Mutations in a helical minibinder against a DtxR family repressor

A phenylalanine stood out on the helical surface studied here, an aromatic ring in a site rich in charged and polar side chains. It belonged to the target, a DtxR family iron (metal) dependent repressor from Bacillota.

Target sequence: MLLGESLEDYLETIMVLSEKGDKVRSIDVAKMMGVSKPSVNKAVNNLKDRGLITQEVYGGITLTESGRKMGAMIFHRHTTITRFLIEVLGVSDDVAEKDACRIEHIISAETFTNIEKMIEEKSSES

Starting minibinder, 70 residues: GEEERRAIRESIRQFEKLKRRWQRTAEFHRAALEGATSGRGKEEAAELLRRAQKMVAMLQILIRMLEARL

Backbone model:
Amino acid sequence: MLLGESLEDYLETIMVLSEKGDKVRSIDVAKMMGVSKPSVNKAVNNLKDRGLITQEVYGGITLTESGRKMGAMIFHRHTTITRFLIEVLGVSDDVAEKDACRIEHIISAETFTNIEKMIEEKSSES
Amino acid sequence: GEEERRAIRESIRQFEKLKRRWQRTAEFHRAALEGATSGRGKEEAAELLRRAQKMVAMLQILIRMLEARL
Repeated sequence: MLLGESLEDYLETIMVLSEKGDKVRSIDVAKMMGVSKPSVNKAVNNLKDRGLITQEVYGGITLTESGRKMGAMIFHRHTTITRFLIEVLGVSDDVAEKDACRIEHIISAETFTNIEKMIEEKSSES
Repeated sequence: GEEERRAIRESIRQFEKLKRRWQRTAEFHRAALEGATSGRGKEEAAELLRRAQKMVAMLQILIRMLEARL
């Protein structure tokens, strides 16, 4: 992943809020993440500079096509690592999801690829 | 091709199964929140509920994006 950990969290939050169908505003992001509005504004500006979101004059936040693709990649990585911890290592659901959040931003592409392979091998065994 | 679409459908099926699992986890935590009698117990259940609900939302987004590729 090329984004920093906190920017990935912001992008994920914007995607979740967008799923509800309403326009996403900085105050909505701040409430969901439990952070200050200035922190959200800084993150939003960074995501805009990267072409991942656009923002209307009145503050409505919209994902670009690139933003949706990047967010989907982040979600895929998160769910894959969570599945690995549950299905291969036997970690409980809630612990696995929390640990996946901690792991997903720092592991290499090689590690992730091998995690995917282990899930596939485990699934093909009876 | 057809092989690719078959793989996409299988991925959707797996994500739907995972989504249902996290929906049940969310229901468990919702019940725990409703039954909690302490402020700490309520906070813990609410956080776990929020995290489970986020997993459901994330999986729904992934499913929808995969469906668009069919």

None of these binders was made or tested, and all structures and binding effects are predictions. Each variant was built from, and compared with, the best design at that point, called the parent. The first parent was the starting design, which could not be placed on the target with confidence.

The I61T variant's affinity for the target was estimated to be lower than the parent's. The mutation put a smaller, more polar side chain in the binder's second helix. Loss of hydrophobic surface may have mattered, but neither design had a reliable pose in which to check this.

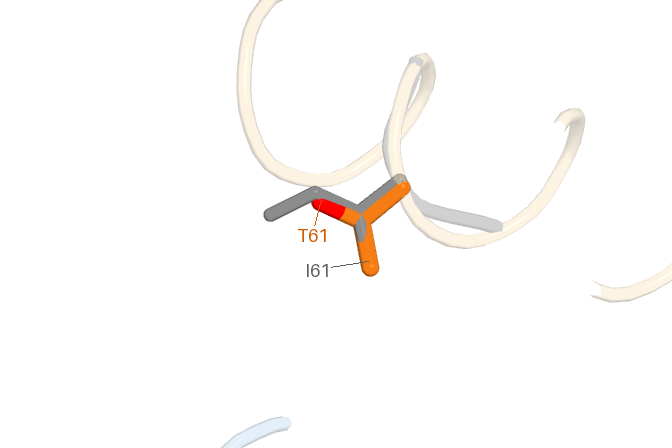
I61T, with the parent laid onto the variant's pose, the old side chain gray and the new one orange; target residues, blue in the close-ups, are too distant to be drawn here. Throughout, dashed lines are the polar contacts of just the one model drawn; the text goes by what most predictions agree on, which may be fewer bonds.

In terms of predicted binding, K54A with M58S was a step backward from the parent. Two long side chains on the second helix became short ones, removing a positive charge and a flexible hydrophobic group. The placement remained uncertain, and the effects of the two mutations could not be separated.

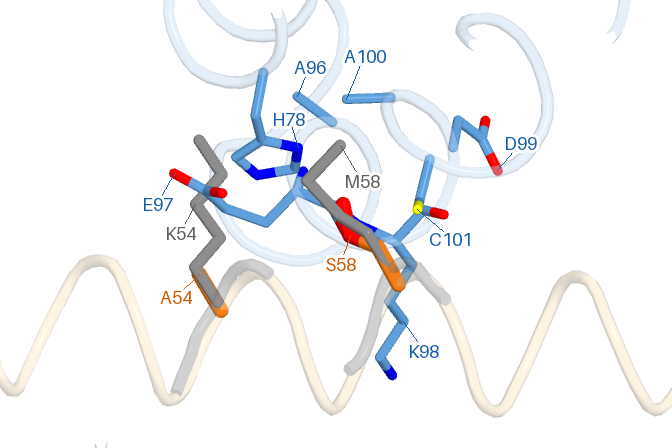
K54A and M58S, with the parent laid onto the variant's pose and target residues including His78, Glu97, Lys98 and Cys101.

The R51S variant was expected to show weaker binding than the parent. Serine lacks the reach and charge of arginine and is less suited to a helix. Any of these could have counted at this second-helix position, though no dependable contacts were available to say which.

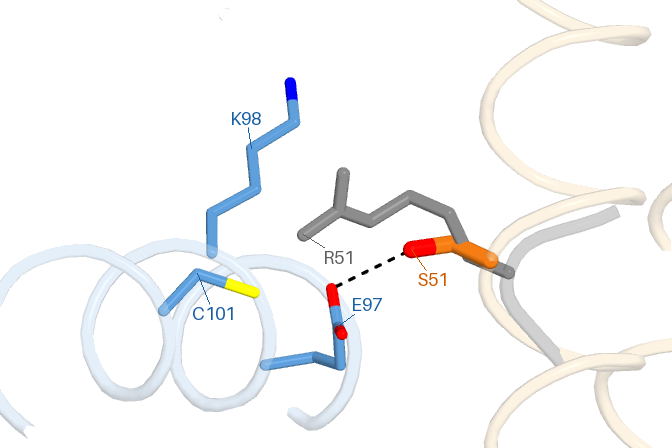
R51S, with target Glu97, Lys98 and Cys101.

For the M58E variant, computed affinity fell relative to the parent. A neutral side chain became an acidic one, and the binder still found no settled position. The result suggested that a negative charge was unwelcome at binder position 58.

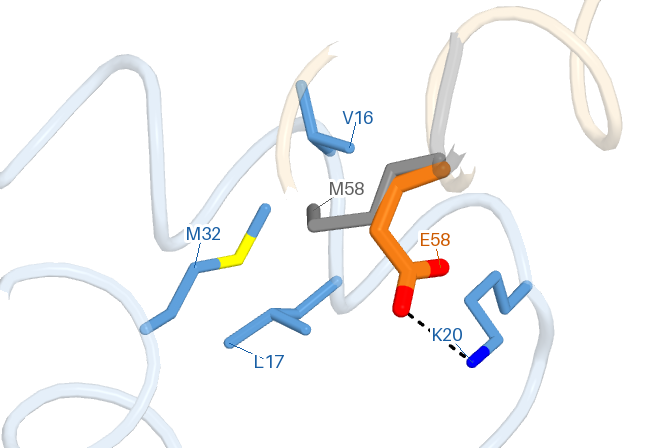
M58E, with the parent laid onto the variant's pose and target Val16, Leu17, Lys20 and Met32.

Under Q60L, the modelled interaction with the target was essentially unaffected. Trading a polar amide for leucine on the second helix left the pose unresolved. Extra hydrophobic surface here seemed to offer little, and the parent was kept.

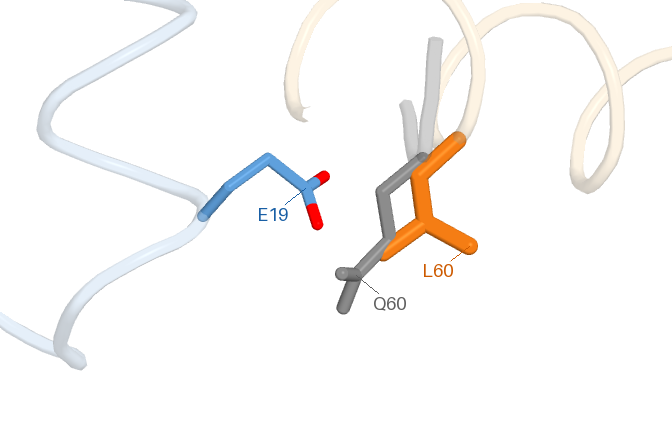
Q60L, with target Glu19.

The R51A variant's affinity was estimated to be below that of the parent. Again there was no trustworthy interface to inspect. Alanine, unlike serine, suits a helix well, so the two results together pointed to the loss of arginine's charge or length as the likelier cause.

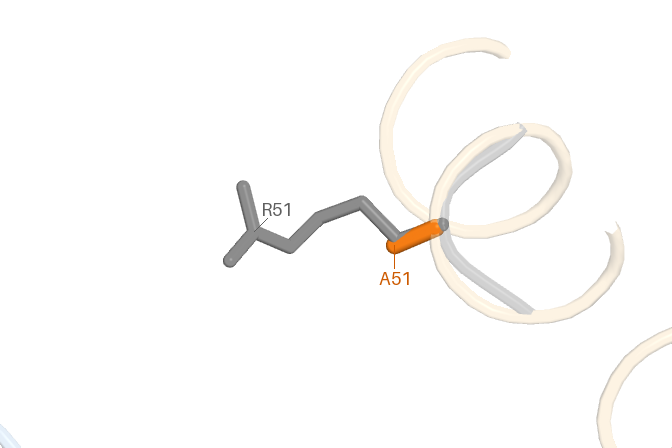
R51A, with the parent laid onto the variant's pose and no target residue near enough to draw.

For predicted binding, L48N with M58L was a setback relative to the parent. Binder position 48 became polar, while position 58 stayed hydrophobic but gained a branch. With both changed at once and no firm docking, neither could be assigned the blame.

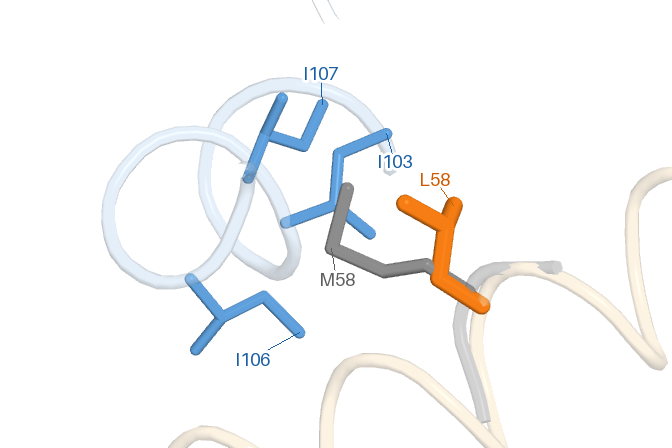
M58L from the double variant, with the parent laid onto the variant's pose and target Ile103, Ile106 and Ile107.

The R21F variant was expected to bind more weakly than the parent. On the binder's first helix, an aromatic ring replaced a charged side chain able to donate hydrogen bonds. The complex remained too uncertain for contacts to explain the decline.

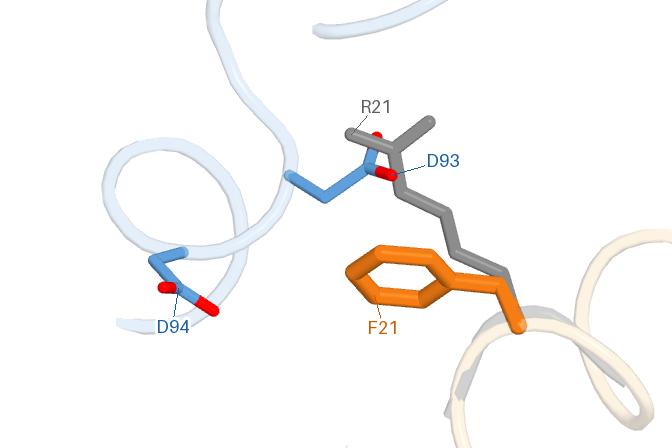
R21F, with the parent laid onto the variant's pose and target Asp93 and Asp94.

For L48E, predicted affinity dropped relative to the parent. The mutation exchanged a hydrophobic side chain for a carboxylate. That could be a poor match for a site with many acidic residues, although no reliable pose supported a specific repulsion.

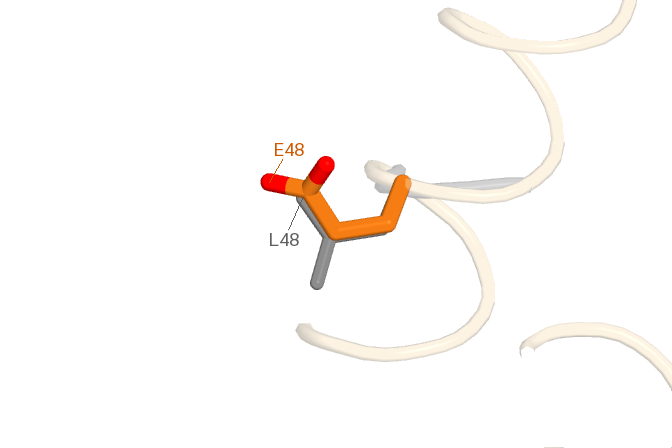
L48E, with the parent laid onto the variant's pose and no target residue within drawing range.

Under R21W, interaction with the target was predicted to be disfavoured compared with the parent. The binder's placement was still undetermined. Tryptophan and phenylalanine had now both fared worse than arginine, suggesting that aromatic bulk was no substitute for a flexible, positive side chain here.

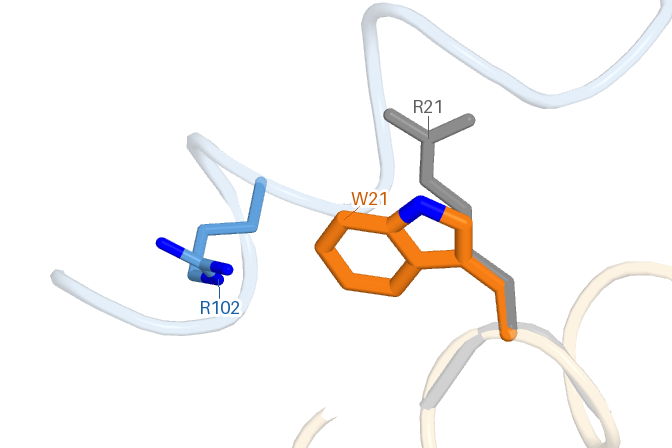
R21W, with the parent laid onto the variant's pose and target Arg102.

The M58K variant's affinity was estimated to be far higher than the parent's. Where the methionine design had no well-defined pose, binder Lys58 formed a salt bridge with target Glu12 and lay against target Phe75 and His78. Lysine offers a hydrocarbon stem for such rings and a positive tip for the acid. That pairing probably helped to locate the binder, and serine, glutamate and leucine could not have supplied it. This variant became the parent.

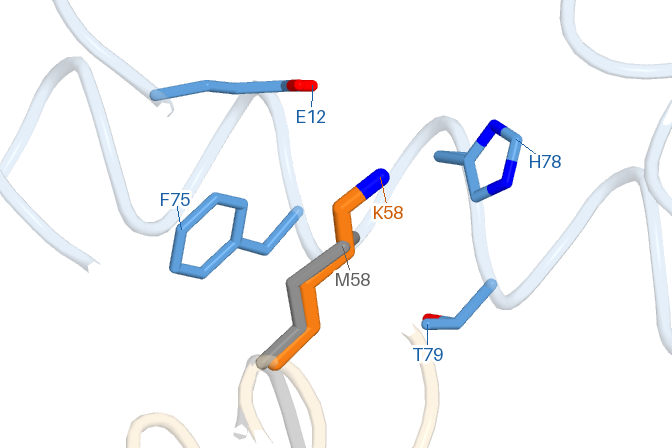
M58K, with target Glu12, Phe75, His78 and Thr79.

In terms of modelled binding, L48K was neither a gain nor a loss against the new parent. Binder Leu48 had rested against target Asp94, whereas lysine only grazed it and formed no salt bridge. An opposite charge nearby was apparently not enough to help, and leucine was retained.

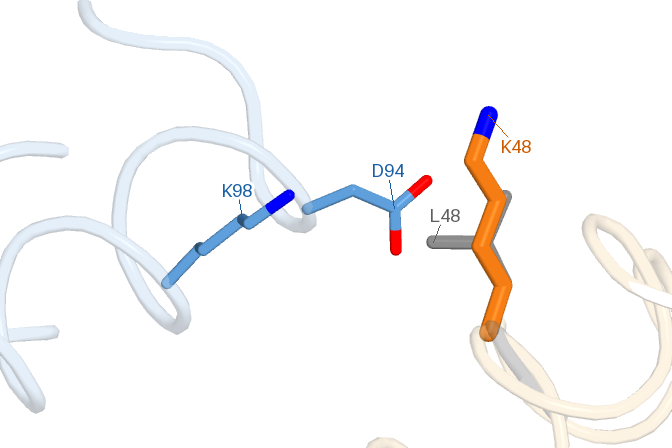
L48K, with target Asp94 and Lys98.

The T25Y variant was expected to show much weaker binding than the parent. Thr25, on the binder's first helix, had made a hydrogen bond to target Asp93, and with tyrosine the binder could no longer be placed reliably. Both side chains carry a hydroxyl, but tyrosine holds it much farther from the backbone, on a ring that may not have fitted.

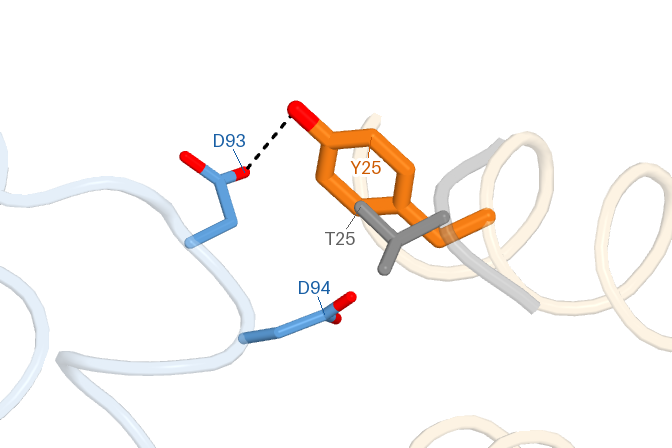
T25Y, with target Asp93 and Asp94.

For E47Q, computed affinity fell relative to the parent. Neither glutamate nor glutamine at this second-helix position touched the target consistently. Elsewhere, packing was lost between binder Trp22 and target Thr82, and between binder Arg51 and target Glu97. The effect therefore looked indirect, perhaps because Glu47 helped to orient Arg51, one helical turn away.

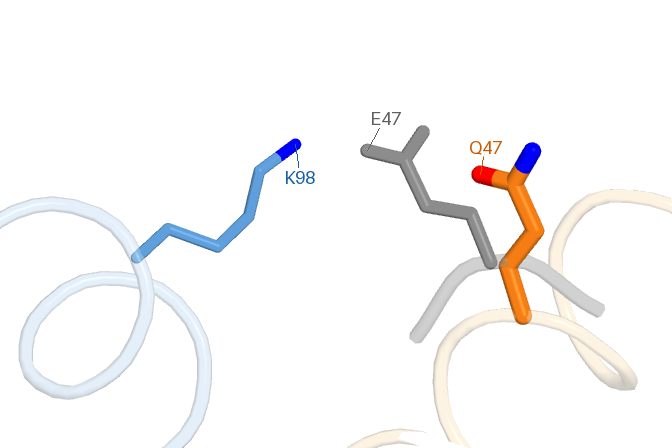
E47Q, with target Lys98.

Under I61R, the modelled interaction was strongly disfavoured relative to the parent. Binder Ile61 had nestled against target Met15, Glu19 and Phe75, while the arginine variant had no dependable pose. Despite the nearby glutamate, this patch appeared to prefer a hydrophobic side chain, a reading that also fitted the earlier decline with threonine.

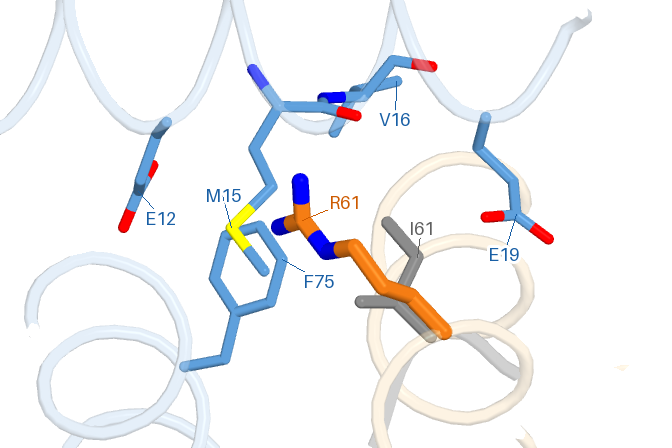
I61R, with the variant laid onto the parent's pose and target Glu12, Met15, Val16, Glu19 and Phe75.

The F15K variant's affinity was estimated to be far above that of the parent. At this first-helix position, phenylalanine and lysine alike only brushed target His76, and binder Leu18 lost its packing against target Arg83. The contacts thus did not explain the gain. Lysine may have suited a position at the rim of the interface better, or complemented the site's overall acidity. The variant, carrying F15K and M58K, became the parent.

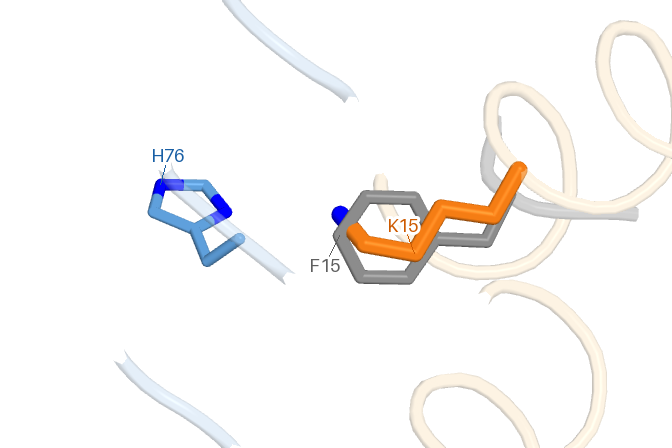
F15K, with target His76.

In predicted binding, L62S was a step down from the parent. Leu62, on the binder's second helix, had sat against target Ala72 and Phe75, whereas serine scarcely reached Phe75. Binder Lys15 gained a hydrogen bond to target His76, and binder Met65 gained packing against target Arg68, but these apparently did not make up for the lost hydrophobic cover.

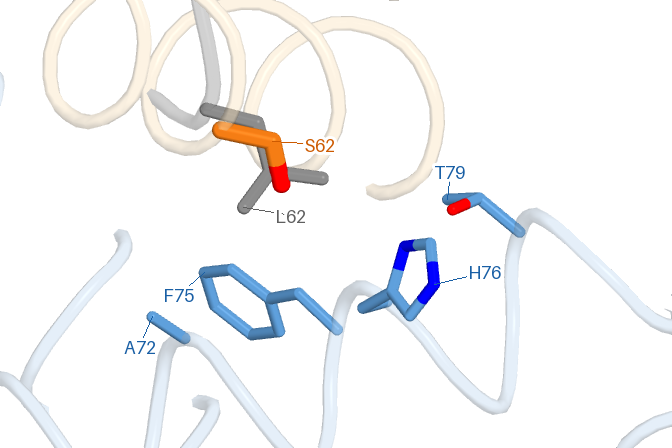
L62S, with target Ala72, Phe75, His76 and Thr79.

The W22N variant was expected to bind far more weakly than the parent. From the binder's first helix, Trp22 had spread across target Thr82, Asp93 and Glu97, while asparagine kept no lasting contact. The broad indole ring probably filled a space that a short amide could not span, even though the surrounding residues were polar.

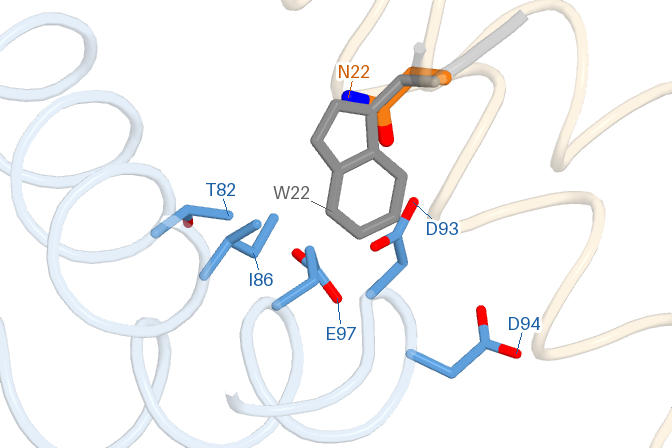
W22N, with target Thr82, Ile86, Asp93, Asp94 and Glu97.

For L18F with K54M, predicted affinity rose relative to the parent. On the first helix, binder Leu18 had only skimmed target Thr79 and Arg83, whereas Phe18 pressed against target Thr82, Arg83 and Ile86. On the second, binder Lys54 had made glancing contact with target Glu12 and Thr13, whereas Met54 settled against target Val16 and Met32. Binder Lys58 lost its packing against target His78. Both mutations replaced marginal contacts with hydrophobic packing, so either or both could have produced the gain. Both were kept.

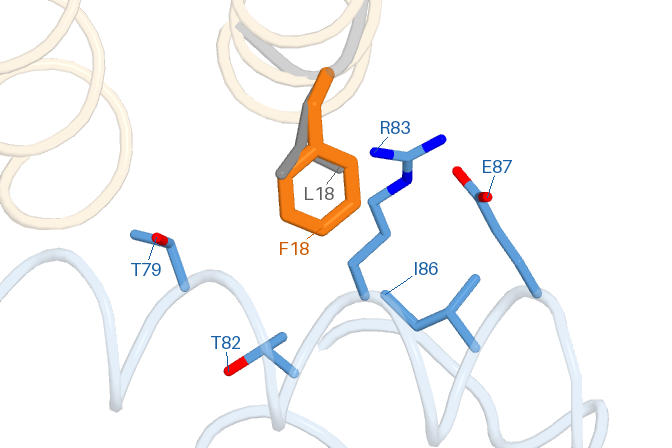
L18F from the double variant, with target Thr79, Thr82, Arg83, Ile86 and Glu87.

This last variant was the best of the series, combining F15K, L18F, K54M and M58K. It was predicted to bind far better than the starting design, and its interface was modelled with confidence.

Final sequence: GEEERRAIRESIRQKEKFKRRWQRTAEFHRAALEGATSGRGKEEAAELLRRAQMMVAKLQILIRMLEARL

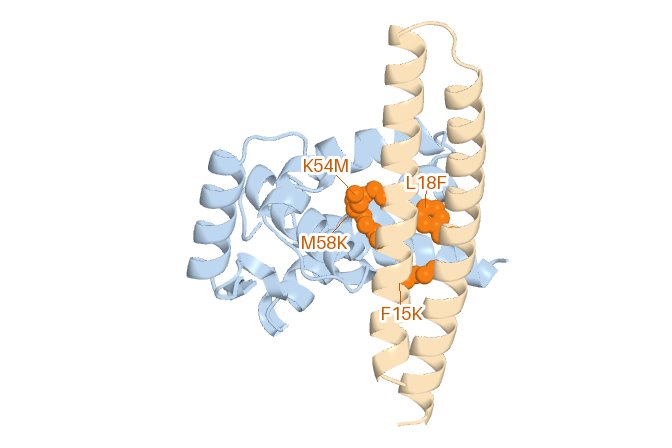
The final complex, with the target pale blue, the binder pale orange and the side chains changed by F15K, L18F, K54M and M58K as orange spheres.

Taken together, the predictions favoured a binder that covered the nonpolar surface around target Phe75 and met the site's acids with well-placed positive charges. On the second helix, this meant lysine at position 58, lying against target Phe75 while pairing with Glu12, and hydrophobic side chains at 61 and 62 against the same ring. Binder Met54 extended the packing to target Val16 and Met32. In the final model, binder Arg51 and Arg64 formed salt bridges with target Glu97 and Glu19 respectively, although Arg64 was never varied.

On the first helix, the predictions favoured a large aromatic at position 22, a small hydrogen-bonding side chain at 25 and arginine at 21, all engaging target Asp93. Binder Phe18 reached target Ile86, though its benefit was assessed only alongside Met54. Away from the main contacts, lysine was preferred to phenylalanine at binder position 15, and glutamate to glutamine at 47. By the same predictions, the binder changes to avoid were acids at 48 or 58, aromatic rings at 21 or 25, short side chains at 22 or 51, and polar or charged replacements for the hydrophobic residues at 61 and 62.